# A minibinder against chromosomal protein MC1a

The surface covered by the binder on MC1a, a chromosomal protein from Methanothrix soehngenii, had two main parts: a helix bearing basic and polar side chains, and a proline-rich, largely nonpolar loop with its adjoining strand.

Target sequence: AETRNFALRDKKGNEIGVFTGKQPRQAALKAANRGHKDIRLRERGTKKVHIFAGERVKVKKPKGAPAWMPNEIWKPKVKKIGVEKLDEI

Starting binder: NNKEKEEEAEDLILMVIIQFLREFNKLRGSPRAAARLASKFLDWLIPKARRSNAPLIRKTLNIIANRVDSRRVRRKIRRVRRKL

In silico complex, binder last:
Amino acid sequence: AETRNFALRDKKGNEIGVFTGKQPRQAALKAANRGHKDIRLRERGTKKVHIFAGERVKVKKPKGAPAWMPNEIWKPKVKKIGVEKLDEI
Amino acid sequence: NNKEKEEEAEDLILMVIIQFLREFNKLRGSPRAAARLASKFLDWLIPKARRSNAPLIRKTLNIIANRVDSRRVRRKIRRVRRKL
Repeated sequence: AETRNFALRDKKGNEIGVFTGKQPRQAALKAANRGHKDIRLRERGTKKVHIFAGERVKVKKPKGAPAWMPNEIWKPKVKKIGVEKLDEI
Repeated sequence: NNKEKEEEAEDLILMVIIQFLREFNKLRGSPRAAARLASKFLDWLIPKARRSNAPLIRKTLNIIANRVDSRRVRRKIRRVRRKL
């Protein structure tokens, strides 16, 4: 399977949730949707931590969206900051 | 470019699923409305479902199946599952 698990870390290094995605960006979007702005995602099974800045912005629903969706929605957005490696998990 | 277009299509499906689940959860006390919303969501999803989307889609289908008792909705869930 191409889907990977990413553990969301707080500033103290506690792992406070798990988000999935084919790529770290997809997991980061899910974290941003939950309201997280400082997004630190450790790829489960590795010491690699992907770092994103997250936000939610109000936008018109995109073309191709179903009619039942509200005309304005909150869209999660992320910007990749970098990658860090942990010495220990 | 082509990688950006692929990411936009995957992002659309993710955004729609997120919004669907938000609206679906608002309807916990309204089973007929929940079934109608789920049915409309599934109609939109059927032509877009494929193996590359399977894990996210399967999780969503399980949520619907556990909450909605409707033959029409169950039939549409089976149609999506056959494409995964």

Binding was never measured; all structures and outcomes here were computed.

Helix 1 of the 84-residue binder spanned both parts, meeting target R25, Q26, L29 and N33 in the helix and several target residues from P62 to K75. Binder helix 2 also lay against the loop. Each variant was compared with the parent sequence, meaning the best design up to that point.

## 1. R22W+S52D

The R22W+S52D variant was predicted to bind less strongly than the parent sequence. Binder R22 had hydrogen-bonded to target N33, while binder S52 only grazed target K22. The variant could not be placed reliably on the target, and neither mutation could be blamed individually. Both were dropped.

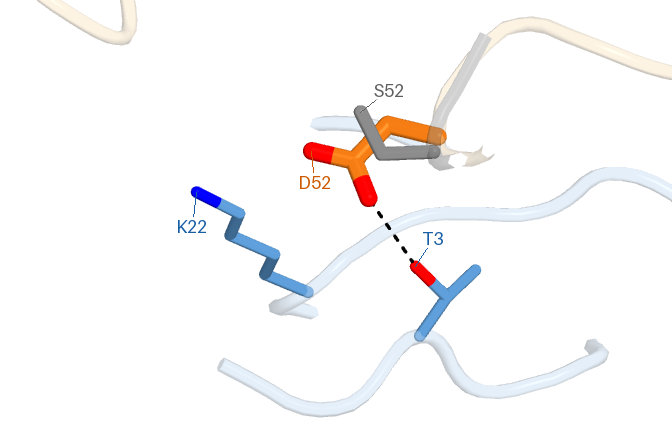
S52D near target T3 and K22, with the old binder laid onto the new pose (old side chain gray, new orange, target residues blue). Throughout, dashed lines are the polar contacts of just the one model drawn; the text counts only contacts that most of the models share.

## 2. Q19W

Q19W was expected to bind more tightly than the parent sequence. The glutamine had rested against target W68, M69 and P70; tryptophan kept these neighbors and also reached I73. An aromatic ring probably suited this nonpolar patch better than a polar amide, although binder V16 and F20 lost contact with target W68. Q19W was carried forward.

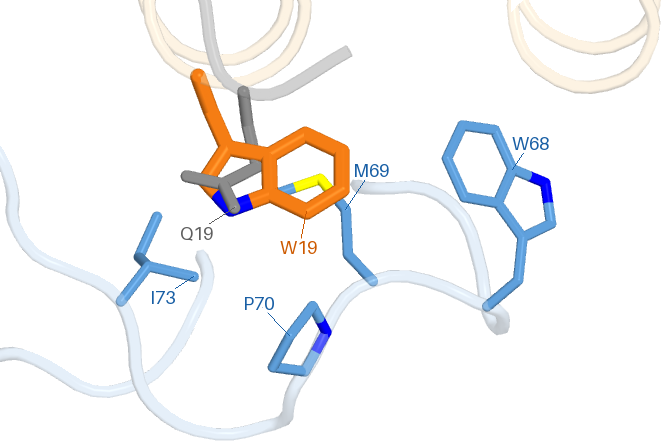
Q19W beside target W68, M69, P70 and I73.

## 3. W19L

The predicted effect of W19L on affinity was detrimental. With the ring that had lain against target W68, M69, P70 and I73 removed, no dependable binding arrangement emerged. Leucine is also hydrophobic, so the patch seemed to need a broad, flat side chain as well as a nonpolar one. Binder W19 stayed.

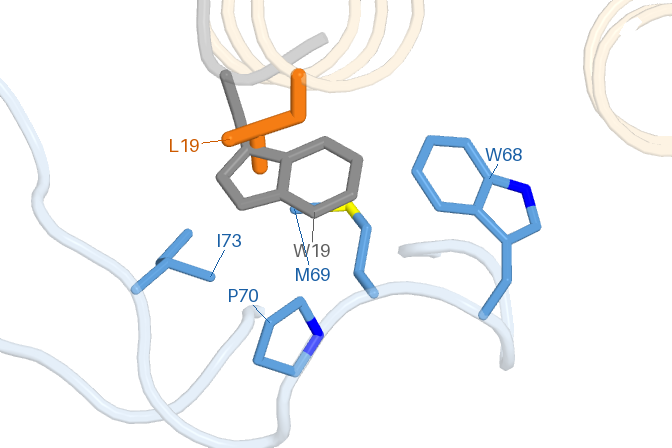
W19L beside target W68, M69, P70 and I73.

## 4. R22K

Weaker binding was computed for R22K. Lysine, like arginine, left a positive charge near target R56. Elsewhere, binder M15 traded target P62 and I73 for P76, and binder V16 lost target M69. These shifts may have mattered, since the local contacts offered no explanation. The mutation was discarded.

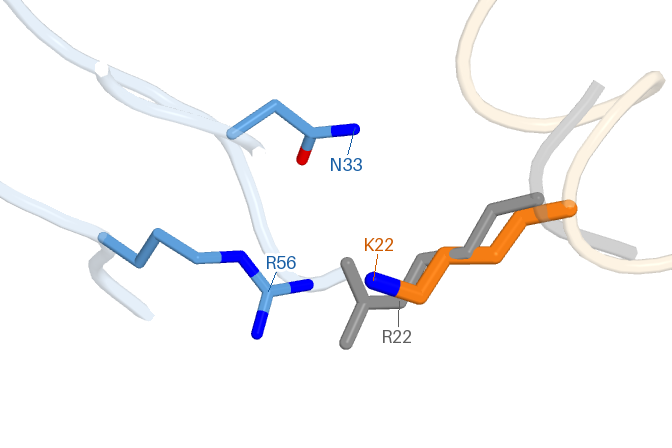
R22K near target N33 and R56.

## 5. M15L+P55H

With M15L+P55H, the binder's modelled hold on the target became far tighter. Binder L15 occupied the methionine's place against target P62, I73 and K75, while binder position 55, in helix 3, switched from target T3 to K22. The less flexible leucine may have lost less freedom on binding, or histidine may have supplied a useful contact; their contributions were not separated. Both entered the parent sequence.

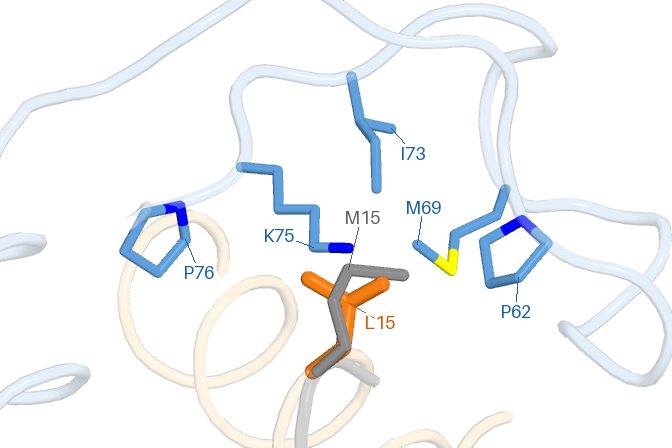
M15L among target P62, M69, I73, K75 and P76.

## 6. W44V

In the predictions, W44V appeared to bind far less strongly than the parent sequence. Binder W44, in helix 2, had lain against target P66 and hydrogen-bonded to the backbone of G64. Valine touched target P66 and W68, but its side chain had no hydrogen-bond donor. Binder V16 also lost target P66, and binder L37 lost target W68, suggesting that tryptophan helped seat the loop. It was retained.

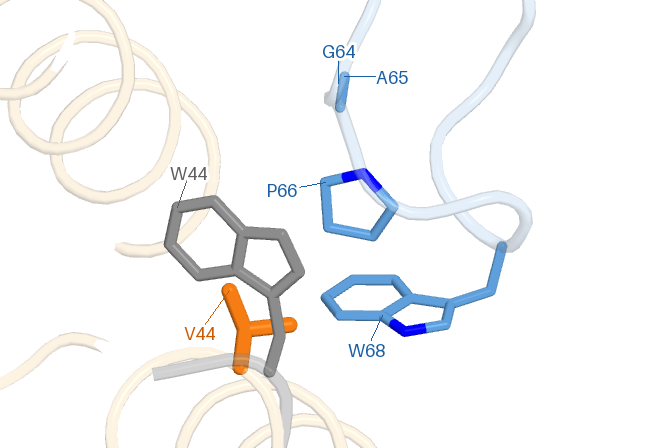
W44V beside target G64, A65, P66 and W68.

## 7. R22S+K40T

R22S+K40T was expected to bind about as tightly as the parent sequence. Serine gave up the arginine's hydrogen bond to the target N33 backbone but also removed a positive charge near target R56, effects that may have offset each other. Threonine touched target W68, as lysine had. Neither mutation was adopted.

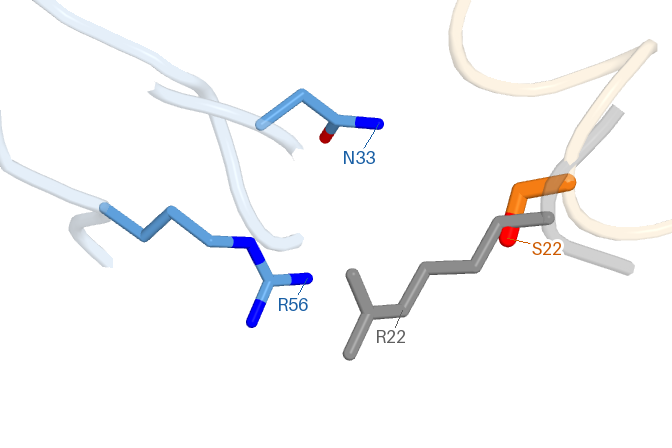
R22S near target N33 and R56.

## 8. W19F

The predicted effect of W19F on affinity was beneficial. Phenylalanine preserved the contacts with target W68, M69, P70 and I73, while binder L14 regained target L29 and binder V16 regained target W68. The smaller ring plausibly supplied the flat face that glutamine and leucine lacked while letting helix 1 settle more comfortably. This variant became the parent sequence.

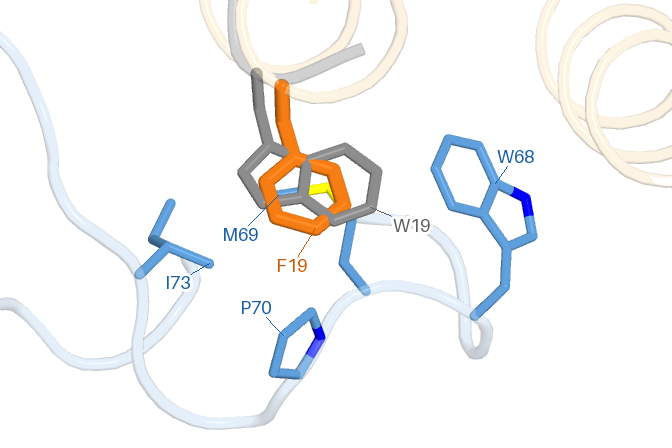
W19F beside target W68, M69, P70 and I73.

## 9. E10D

For E10D, the computed result was weaker binding. Binder E10 had formed a salt bridge with target K22 and a hydrogen bond with Q26, whereas aspartate made no lasting contact. It carried the same charge but, being one methylene shorter, probably could not reach. Glutamate was kept.

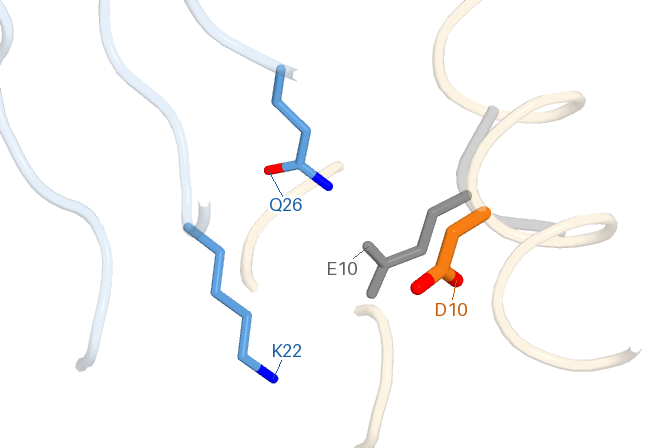
E10D near target K22 and Q26.

## 10. K40L

K40L left the binder's predicted hold neither tighter nor looser. Leucine still lay against target W68 and added a backbone hydrogen bond to it, but binder E10 lost its bond to target Q26 and binder L14 left target L29. Gains and losses may have balanced, and the parent sequence was unchanged.

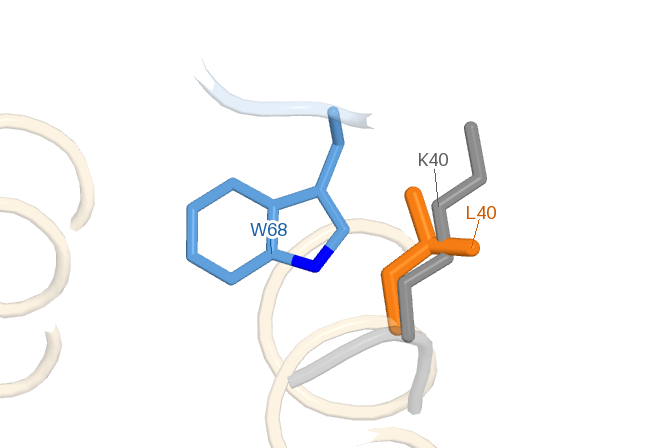
K40L beside target W68.

## 11. L12I+K48A

The L12I+K48A variant was predicted to bind far less strongly than the parent sequence. Binder L12 had covered target P62, G64 and A65, but isoleucine met only P62. Alanine removed the glancing contact of binder K48 with target G64. Isoleucine branches closer to the backbone and may have fitted the loop poorly, though neither mutation was tested alone. Both were rejected.

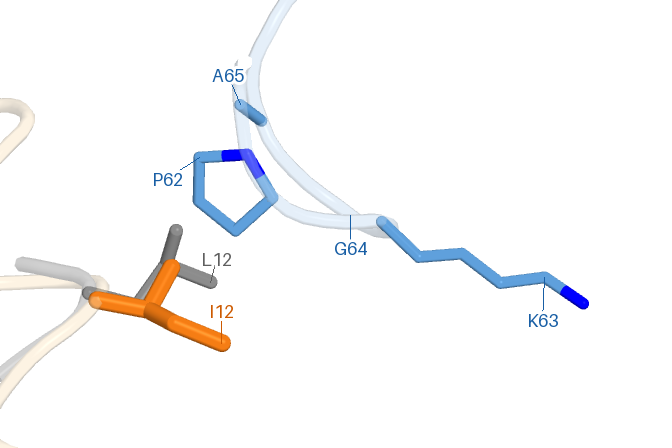
L12I beside target P62, K63, G64 and A65.

## 12. R22E

R22E was expected to bind about as tightly as the parent sequence. Glutamate hydrogen-bonded to target N33 and replaced the like-charge pairing with target R56 by a salt bridge. However, binder E10 lost its salt bridge to target K22, perhaps cancelling the gain. The mutation was not carried forward.

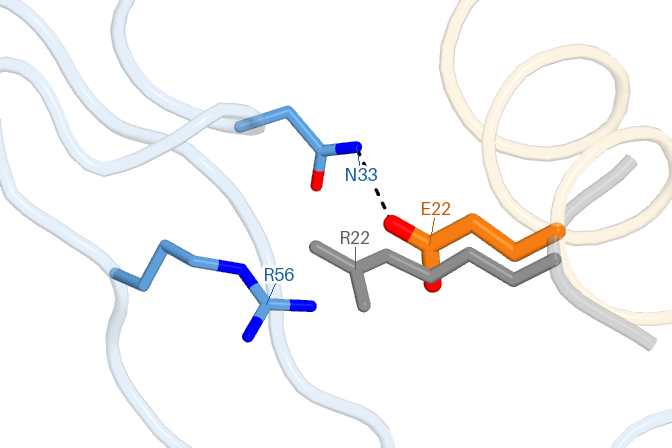
R22E near target N33 and R56.

## 13. R22H

The modelled effect of R22H on affinity was detrimental. Histidine lost the arginine's bond to the target N33 backbone and found no stable partner, while binder F19 slipped away from target I73. Serine had lost the same bond without evident cost in R22S+K40T, so that loss alone did not explain the result. Arginine remained.

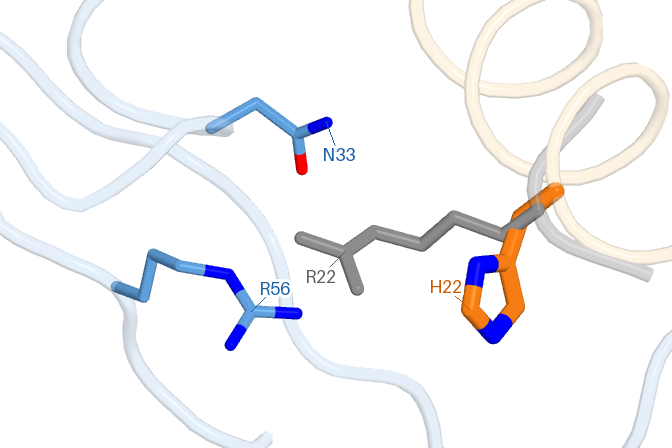
R22H near target N33 and R56.

## 14. I18A+K40L

Much weaker binding was computed for I18A+K40L. Alanine touched target N33, as isoleucine had, and also P76; binder L40 again lay against and hydrogen-bonded to target W68. Since K40L alone had been neutral, I18A was the likelier cause. Removing bulk may have shifted helix 1, because binder L12 lost target P62 and binder L14 lost target L29. The pair was discarded.

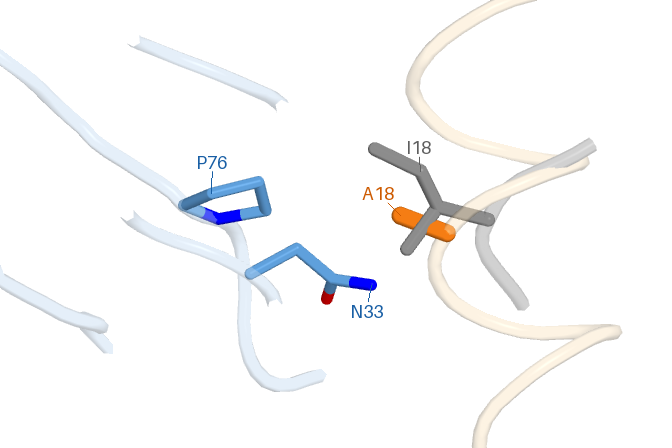
I18A near target N33 and P76.

## 15. E10D+K40L

With E10D+K40L, the binder's predicted hold became looser. Aspartate again lost the glutamate's links to target K22 and Q26, while leucine maintained contact with target W68. The single mutations pointed to E10D as the cause, and K40L did not rescue it. Neither was kept.

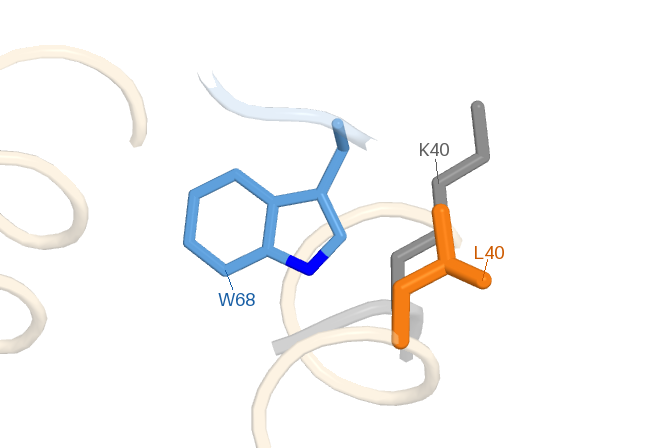
K40L beside target W68.

## The final design and what the target favors

The best design was variant 8, which carried M15L+Q19F+P55H relative to the start and was predicted to bind far more tightly, with a confidently modelled interface.

Final binder: NNKEKEEEAEDLILLVIIFFLREFNKLRGSPRAAARLASKFLDWLIPKARRSNAHLIRKTLNIIANRVDSRRVRRKIRRVRRKL

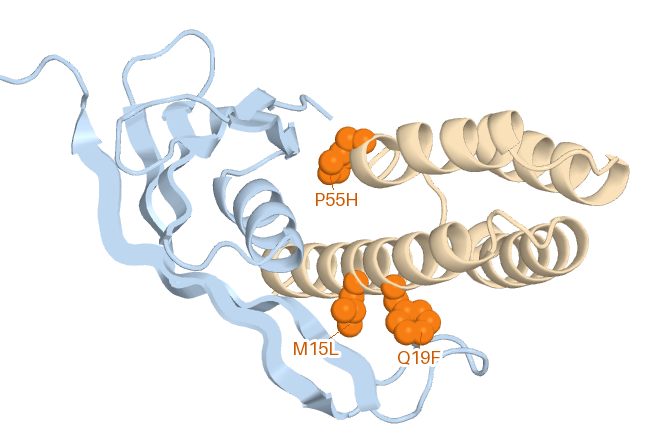
The final complex, with the target pale blue, the binder pale orange and side chains that differ from the start as orange spheres.

Against the target's loop and strand, the predictions favored nonpolar side chains of particular shapes. Binder position 19 called for an aromatic ring, with phenylalanine ahead of tryptophan, and position 44 for tryptophan, which could both cover target P66 and bond to the G64 backbone. Leucines at binder positions 12 and 15 were also favored, as was H55 beside target K22, although that evidence came only from paired mutations. Binder V16, L37 and F41 surrounded target W68 but were never varied.

Along the target's helix, the predictions favored the long acidic side chain of binder E10 and, probably, the bulk of I18. Binder D11 paired with target R25 and binder L14 met target L29, both untested. Binder position 40 tolerated leucine, and position 22 glutamate, without improvement; threonine and serine, respectively, were tolerated together.

The binder substitutions to avoid, by these predictions, were aspartate at 10, glutamine or leucine at 19, lysine or histidine at 22, valine at 44 and probably alanine at 18, along with the pairs L12I+K48A and R22W+S52D. Preserving charge or hydrophobicity was not enough when a side chain's reach or shape changed.